# A nanobody on the helical hairpin of a DUF465 protein

## The covered surface

The target is a DUF465 domain-containing protein from Shimwellia. The binder, a nanobody, covers part of two helices and the loop joining them. The first helix offers acidic side chains interspersed with nonpolar ones, the loop adds a nonpolar patch, and the second helix contributes a lysine and a methionine. Every structure and outcome described here is a prediction model's reading of the interface, computed rather than measured in a laboratory.

Target sequence: MFPDLNHLIPELKDANPRFRALFTRHQNLDREITDLEYIDGRGPCDKDKVAAMKREKLKIKDELYQIMRHAARQPQH

Starting nanobody, the first template: QVQLVESGGGLVRPGGSLRLSCAASGSSISDYALGWYRQAPGKQRELVARIYVSGVTYYADSVKGRFTISRDNAKNAVYLQMNSLKPEDTAVYYCNARDFAGPITDYWGQGTQVTVSS

The two are predicted to dock like this:
Amino acid sequence: MFPDLNHLIPELKDANPRFRALFTRHQNLDREITDLEYIDGRGPCDKDKVAAMKREKLKIKDELYQIMRHAARQPQH
Amino acid sequence: QVQLVESGGGLVRPGGSLRLSCAASGSSISDYALGWYRQAPGKQRELVARIYVSGVTYYADSVKGRFTISRDNAKNAVYLQMNSLKPEDTAVYYCNARDFAGPITDYWGQGTQVTVSS
Repeated sequence: MFPDLNHLIPELKDANPRFRALFTRHQNLDREITDLEYIDGRGPCDKDKVAAMKREKLKIKDELYQIMRHAARQPQH
Repeated sequence: QVQLVESGGGLVRPGGSLRLSCAASGSSISDYALGWYRQAPGKQRELVARIYVSGVTYYADSVKGRFTISRDNAKNAVYLQMNSLKPEDTAVYYCNARDFAGPITDYWGQGTQVTVSS
């Protein structure tokens, strides 16, 4: 995920409901992408769906990163 | 543990429509991928449609354009609208909830019979 910031994940999941929800959604999207790719590795329509899911996952990852960066600037958080 | 109960099956003529419902209890379905499977006599259970938490849908080639899966997280339910039914759609239809947290876990309903016959 984010090597220099991964140590913050357990505490942020516990203390920040928004972070916890985003983290769960990111994990679920990752596994759903794998499931869909396994079921159907063909059709252009399905590739567009996988691409949309991957874009959503990246957007969530960026948001998680911003929360973690902010928390790293505030000692005792 | 989620419990799933299907309803809406029955006998219908070719070209007809049915709407299957699956009511979930015990847990929220918000974080599950939801699906409909079917099993015809002498055949293996096959995936018909799946809807992911993201809202993305998958359909087997045999039902594309005729079947529509949907979910209503507020009502804790998943649906399958079946249009232009054919005799080959005759099967027991099962609701499925797939939990990706930890080891992949599947939860199944009891099934509802759909019979398409003239």

Residues are numbered sequentially along each chain, not by an antibody scheme. In the starting model, binder residues R50 (CDR2) and R98 (CDR3) both formed salt bridges with target D35. Y52 lay over target E32, D35 and L36, while F100 covered R31, E32 and D35. L47 and Y58 met target I39, and V56 reached K49 and M53 on the second helix.

## Around target D35

Trial 1 tested R98->D in CDR3. Introducing this mutation was predicted to lower binding to the target, so the template was unchanged. R98 had paired with target D35; the model found no reliable placement for the variant. The likely reason is charge: an aspartate here would face another acid where the arginine had faced an opposite charge.

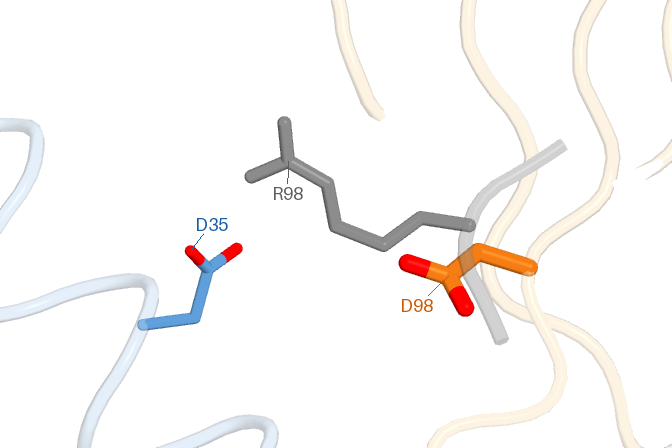
Close-up of R98->D with target residue D35; the old side chain is gray, the new one orange and the target blue. Here and below, any dashes link polar atoms that lie close in one sampled model; the discussion ignores those that don't recur across predictions.

Trial 2 tested Y52->A in CDR2. Our calculations indicated that the mutation disfavored complex formation with the target, and Y52 stayed. The tyrosine had covered E32, D35 and L36 on the target, with side-chain hydrogen bonds to D35 and to the backbone of L36. Alanine has neither the ring nor the hydroxyl, which probably explains why the predicted complex lost its definition.

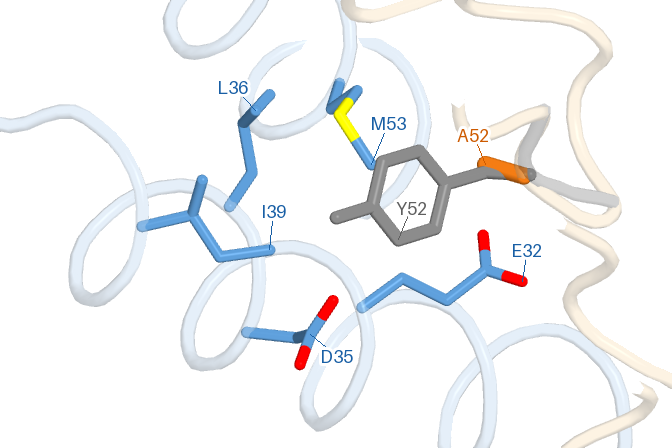
Close-up of Y52->A, laid onto the earlier design's pose, with target residues E32, D35, L36, I39 and M53.

Trial 3 combined A33->H in CDR1 with R50->H in CDR2. The pair was evaluated for its effect on binding to the target, and the predicted call was strongly unfavorable; neither mutation was kept. A33 had made no steady contact, whereas R50 had held a salt bridge with target D35. Histidine is shorter than arginine and often uncharged, so it was probably a poorer partner for the acid. No dependable arrangement emerged, and the two effects cannot be separated.

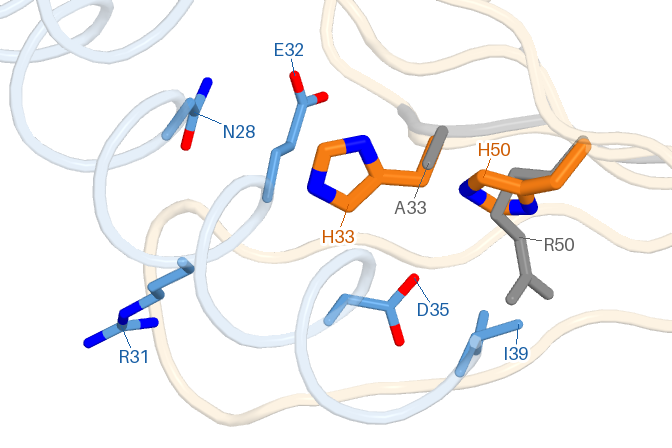
Close-up of R50->H and A33->H, laid onto the earlier design's pose, with target residues N28, R31, E32, D35 and I39.

Trial 4 changed the same two positions, with A33->T and R50->Y. Introducing them together was predicted to lower binding to the target, and the template stood. Tyrosine is aromatic and can form hydrogen bonds, but it carries no positive charge to replace R50's salt bridge with D35. That loss may have mattered most, although the paired design leaves the share of A33->T unknown. The model again gave no trustworthy contacts for the variant.

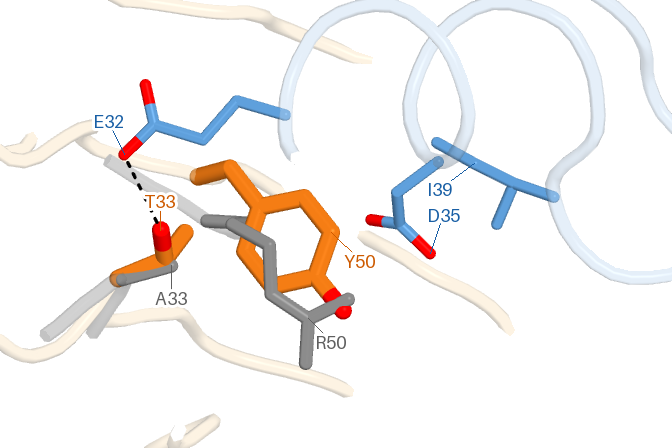
Close-up of R50->Y and A33->T with target residues E32, D35 and I39.

Trial 5 paired Y52->V in CDR2 with A101->R in CDR3. Our calculations indicated that the pair disfavored complex formation with the target, so both were dropped. Valine keeps some nonpolar surface but cannot supply the side-chain hydrogen bonds that Y52 had made to the target. A101 had only grazed target R31, where an arginine would add a like charge. Either change could have contributed to the loss of a well-defined complex.

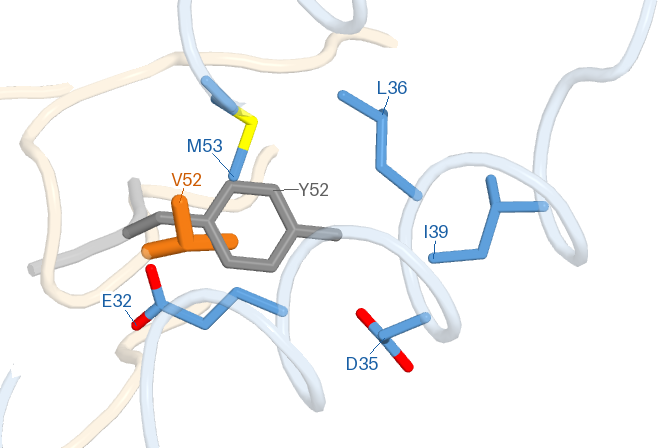
Close-up of Y52->V, laid onto the earlier design's pose, with target residues E32, D35, L36, I39 and M53.

## The far side of CDR3

Trial 6 tested I104->P, late in CDR3. The mutation was evaluated for its effect on binding to the target, and the predicted call was neutral; the template kept I104. Neither side chain made a steady contact with the target. Elsewhere, the backbone of S54 gained a hydrogen bond to target E32, while Y52 lost its bond to the backbone of L36, F100 moved off E32, and the backbone of G102 lost its bond to R31. These shifts do not clearly explain the unchanged ranking.

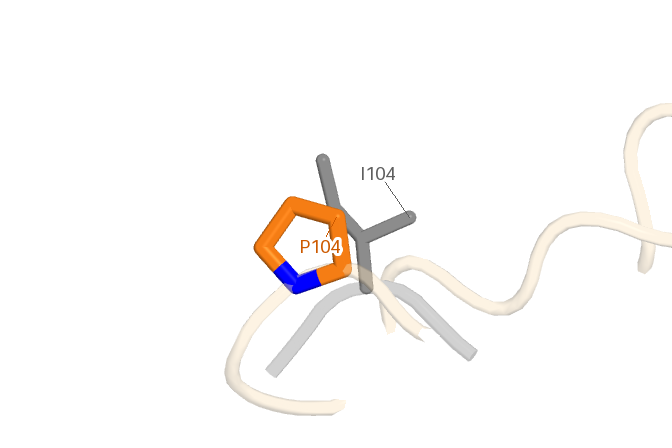
Close-up of I104->P, with no target residue near enough to be drawn.

## The CDR2 tip, over target R25 and E32

Trial 7 tested S54->R. Introducing this mutation was predicted to lower binding to the target, and S54 remained in the template. The serine had sat at the edge of target R25, E32 and M53 with only slight contact. Arginine is much larger, and its bulk may have been hard to fit there. The model could not place the variant with any assurance.

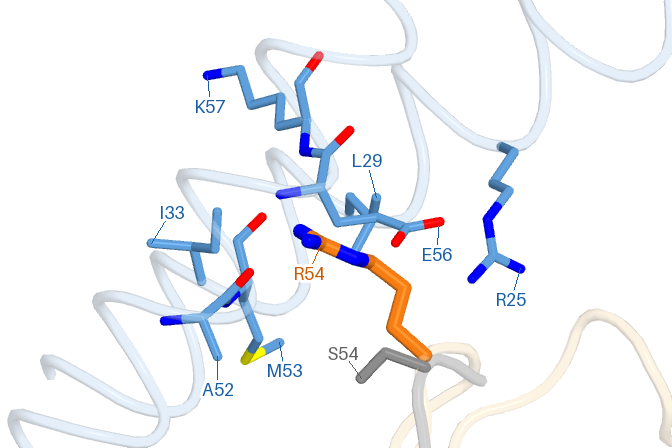
Close-up of S54->R, laid onto the earlier design's pose, with target residues R25, L29, I33, A52, M53, E56 and K57.

Trial 8 combined Y52->R with S54->W. Our calculations indicated that the pair strongly disfavored complex formation with the target, and neither was carried forward. Arginine at 52 could in principle attract E32 and D35, but it gives up the tyrosine's aromatic ring. Tryptophan at 54 is again far bulkier than serine. The predicted complex was poorly defined, and the damage cannot be assigned to one change.

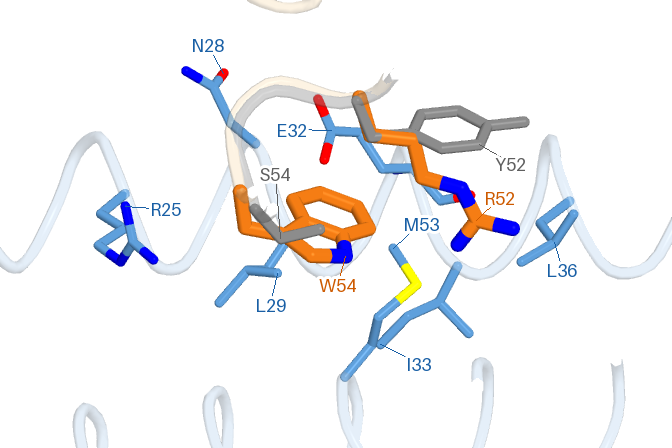
Close-up of Y52->R and S54->W, laid onto the earlier design's pose, with target residues R25, N28, L29, E32, I33, L36 and M53.

Trial 9 combined Y52->K with V53->F. The pair was evaluated for its effect on binding to the target, and the predicted call was strongly unfavorable, leaving the template alone. V53 had touched target E32 and bonded to it through its backbone; Y52 had spanned E32, D35 and L36. Lysine offers a positive charge but no aromatic surface, which may be part of the problem. The contribution of the larger phenylalanine remains unresolved, since no clear binding arrangement was obtained.

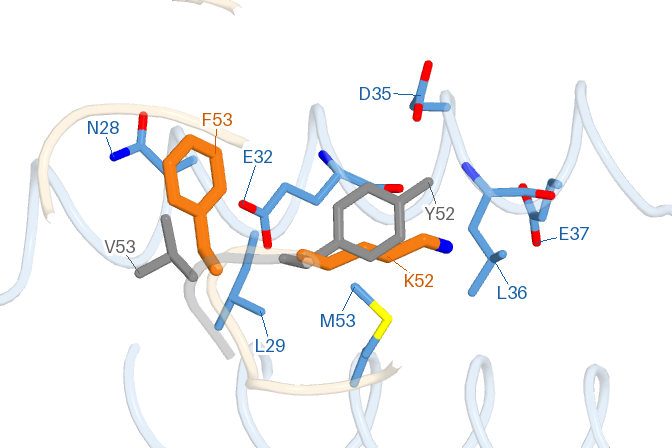
Close-up of Y52->K and V53->F, laid onto the earlier design's pose, with target residues N28, L29, E32, D35, L36, E37 and M53.

Trial 10 tested S54->T. Introducing this mutation was predicted to raise binding to the target by a large margin, and T54 entered the template. Where serine had made only marginal contact, threonine lay against target R25, L29 and E32, with hydrogen bonds to E32 from both its backbone and its side chain. Threonine keeps serine's hydroxyl and adds one methyl group, a small gain in nonpolar surface that probably helped. The gain came despite the loss of Y52's bond to the L36 backbone, and of F100's backbone bond to R31 and its contact with E32.

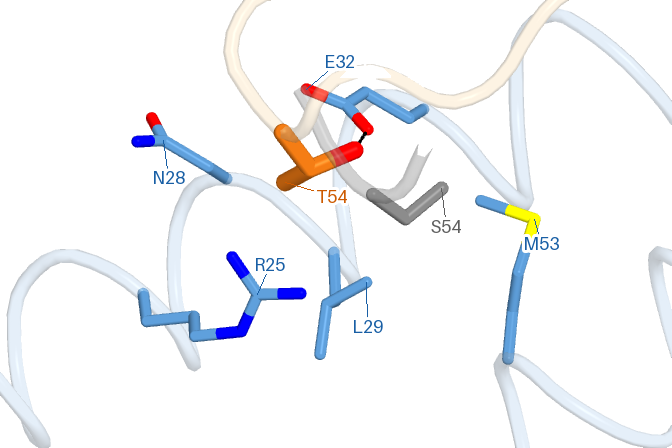
Close-up of S54->T with target residues R25, N28, L29, E32 and M53.

## Along CDR2, from D35 to the second helix

Trial 11 tested R50->D on the T54 template. Our calculations indicated that the mutation strongly disfavored complex formation with the target, and R50 was retained. The arginine's salt bridge with target D35 was replaced by a second acid facing the first. Repulsion between like charges is the probable cause, and the model found no convincing placement.

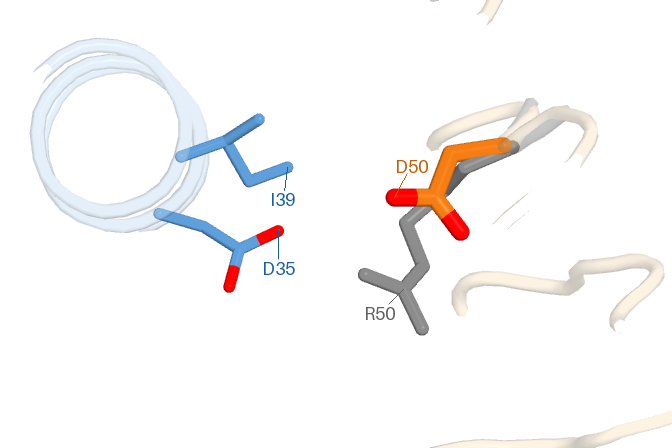
Close-up of R50->D, laid onto the earlier design's pose, with target residues D35 and I39.

Trial 12 tested Y58->P. The mutation was evaluated for its effect on binding to the target, and the predicted call was favorable; P58 joined T54 in the template. Y58 had covered target L36 and I39, whereas P58 covered L36, D46 and K49 as the whole binder shifted. The backbone of Y59 gained a hydrogen bond to D46, K64 came up against D46, and the backbone of T54 bonded to R25. V53 lost contact with N28, and T57 lost its backbone bond to K49. The new contacts around D46 may outweigh those losses.

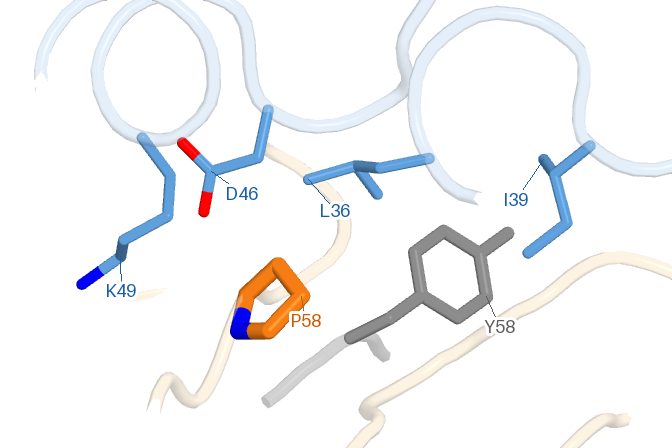
Close-up of Y58->P with target residues L36, I39, D46 and K49.

Trial 13 combined V56->I in CDR2 with F100->M in CDR3. Introducing the pair was predicted to raise binding to the target, and both mutations were carried forward. I56 kept V56's contacts with target K49 and M53, while M100 kept F100's contacts with R31 and D35 and added E32. Both new side chains are nonpolar, so the character of each contact was preserved. The contacts changed little, and the gain cannot be credited to either mutation alone.

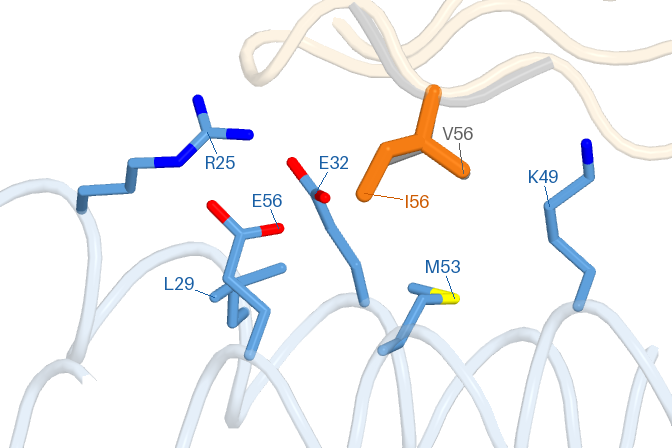
Close-up of V56->I with target residues R25, L29, E32, K49, M53 and E56.

Trial 14 combined R50->I with I56->P. Our calculations indicated that the pair strongly disfavored complex formation with the target, so the template held. Isoleucine cannot form the salt bridge that R50 made with target D35, a likely source of the loss. Proline also replaced the side chain that had rested on K49 and M53, but its separate effect is unknown. The variant had no well-determined interface.

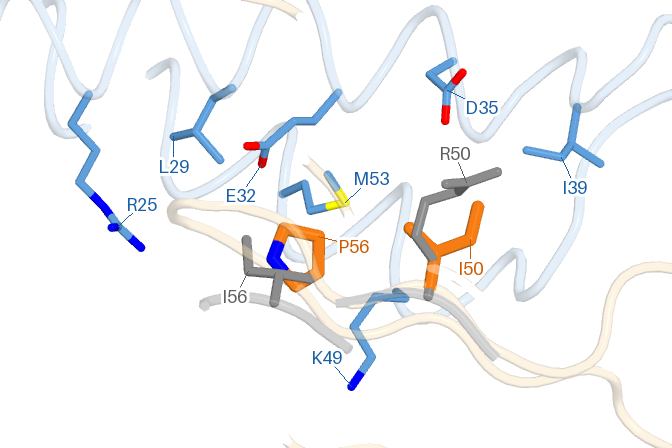
Close-up of I56->P and R50->I, laid onto the earlier design's pose, with target residues R25, L29, E32, D35, I39, K49 and M53.

Trial 15 combined I56->L with Y59->L. The pair was evaluated for its effect on binding to the target, and the predicted call was strongly unfavorable; both were rejected. L56 still met target M53 but lost K49, while L59 kept the backbone hydrogen bond to D46. Y37 lost its hydrogen bond to D40, and Q44 gained one to R42. These modest differences do not fully account for so large a drop.

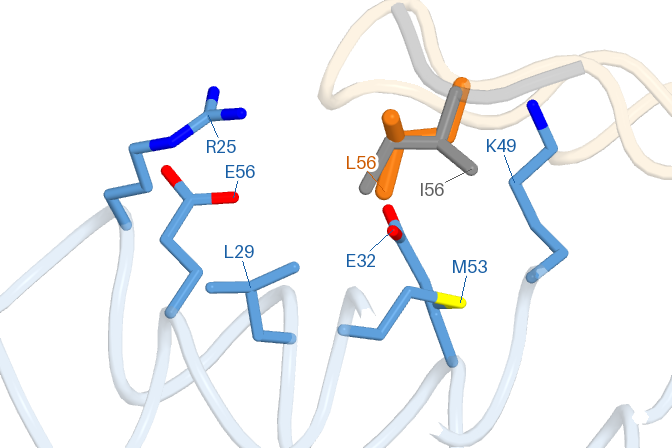
Close-up of I56->L with target residues R25, L29, E32, K49, M53 and E56.

Trial 16 combined R50->W with P58->Y, the latter restoring the starting residue. Introducing the pair was predicted to lower binding to the target by a large margin, and the template kept R50 and P58. W50 moved onto target I39 and gave up the salt bridge with D35. Y58 touched L36 and C45, while the Y59 backbone bond and the K64 contact, both to D46, disappeared, as did Y37's bond to D40. T57 regained its backbone bond to K49. Losing the charge pair probably hurt, but the two mutations were not separated.

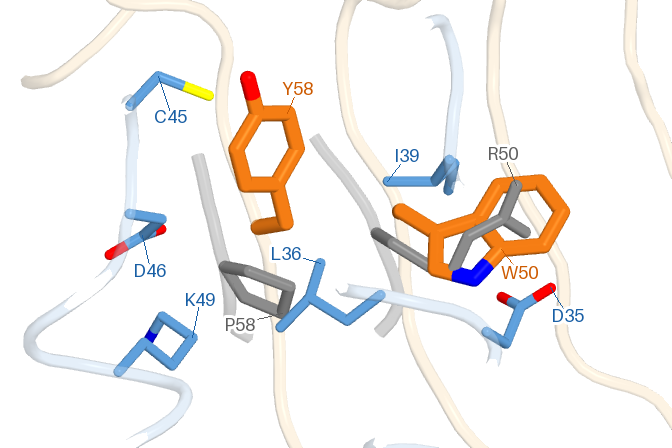
Close-up of P58->Y and R50->W with target residues D35, L36, I39, C45, D46 and K49.

Trial 17 combined T54->R with M100->F. Our calculations indicated that the pair strongly disfavored complex formation with the target, and neither was adopted. T54 had touched R25, N28, L29 and E32 and hydrogen-bonded to E32; M100 had covered R31, E32 and D35. Arginine's size is again a plausible difficulty at 54, though the return to phenylalanine may also have contributed. The model offered no firm arrangement to compare.

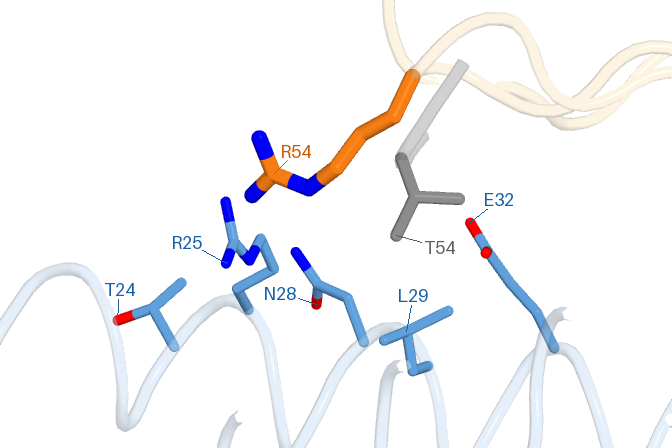
Close-up of T54->R with target residues T24, R25, N28, L29 and E32.

## The assembled interface

The overall best was the template from trial 13, carrying S54->T, V56->I, Y58->P and F100->M. It was predicted to bind far better than the starting nanobody.

Final nanobody: QVQLVESGGGLVRPGGSLRLSCAASGSSISDYALGWYRQAPGKQRELVARIYVTGITPYADSVKGRFTISRDNAKNAVYLQMNSLKPEDTAVYYCNARDMAGPITDYWGQGTQVTVSS

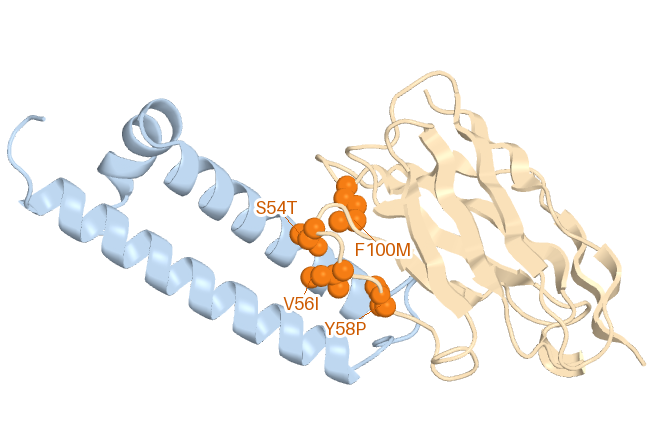
The whole final complex, with the target pale blue, the binder pale orange and the side chains that differ from the start shown as orange spheres.

## What this target wants from a binder

The predictions favor positive charge facing D35. Binder R50 and R98 supply it, and aspartate fared poorly when tried alone at either position. The other replacements at 50 also ranked lower, though always with a second mutation. At 52, they favor tyrosine: alanine alone was unfavorable, and valine, arginine and lysine failed in pairs.

At 54, the predictions favor a small side chain with a hydroxyl, threonine over serine, near R25, L29 and E32. Arginine alone was unfavorable, and bulky residues there are best avoided. Proline at 58 was favored on its own, alongside new contacts with D46 from its neighbors.

Nonpolar side chains appear to suit 56, against K49 and M53, and 100, against R31, E32 and D35. Isoleucine and methionine were favored together, so their separate value is unproven, as is the harm from leucine or proline at 56. Above all, the predictions advise against placing acids opposite D35 or giving up the arginine at 50.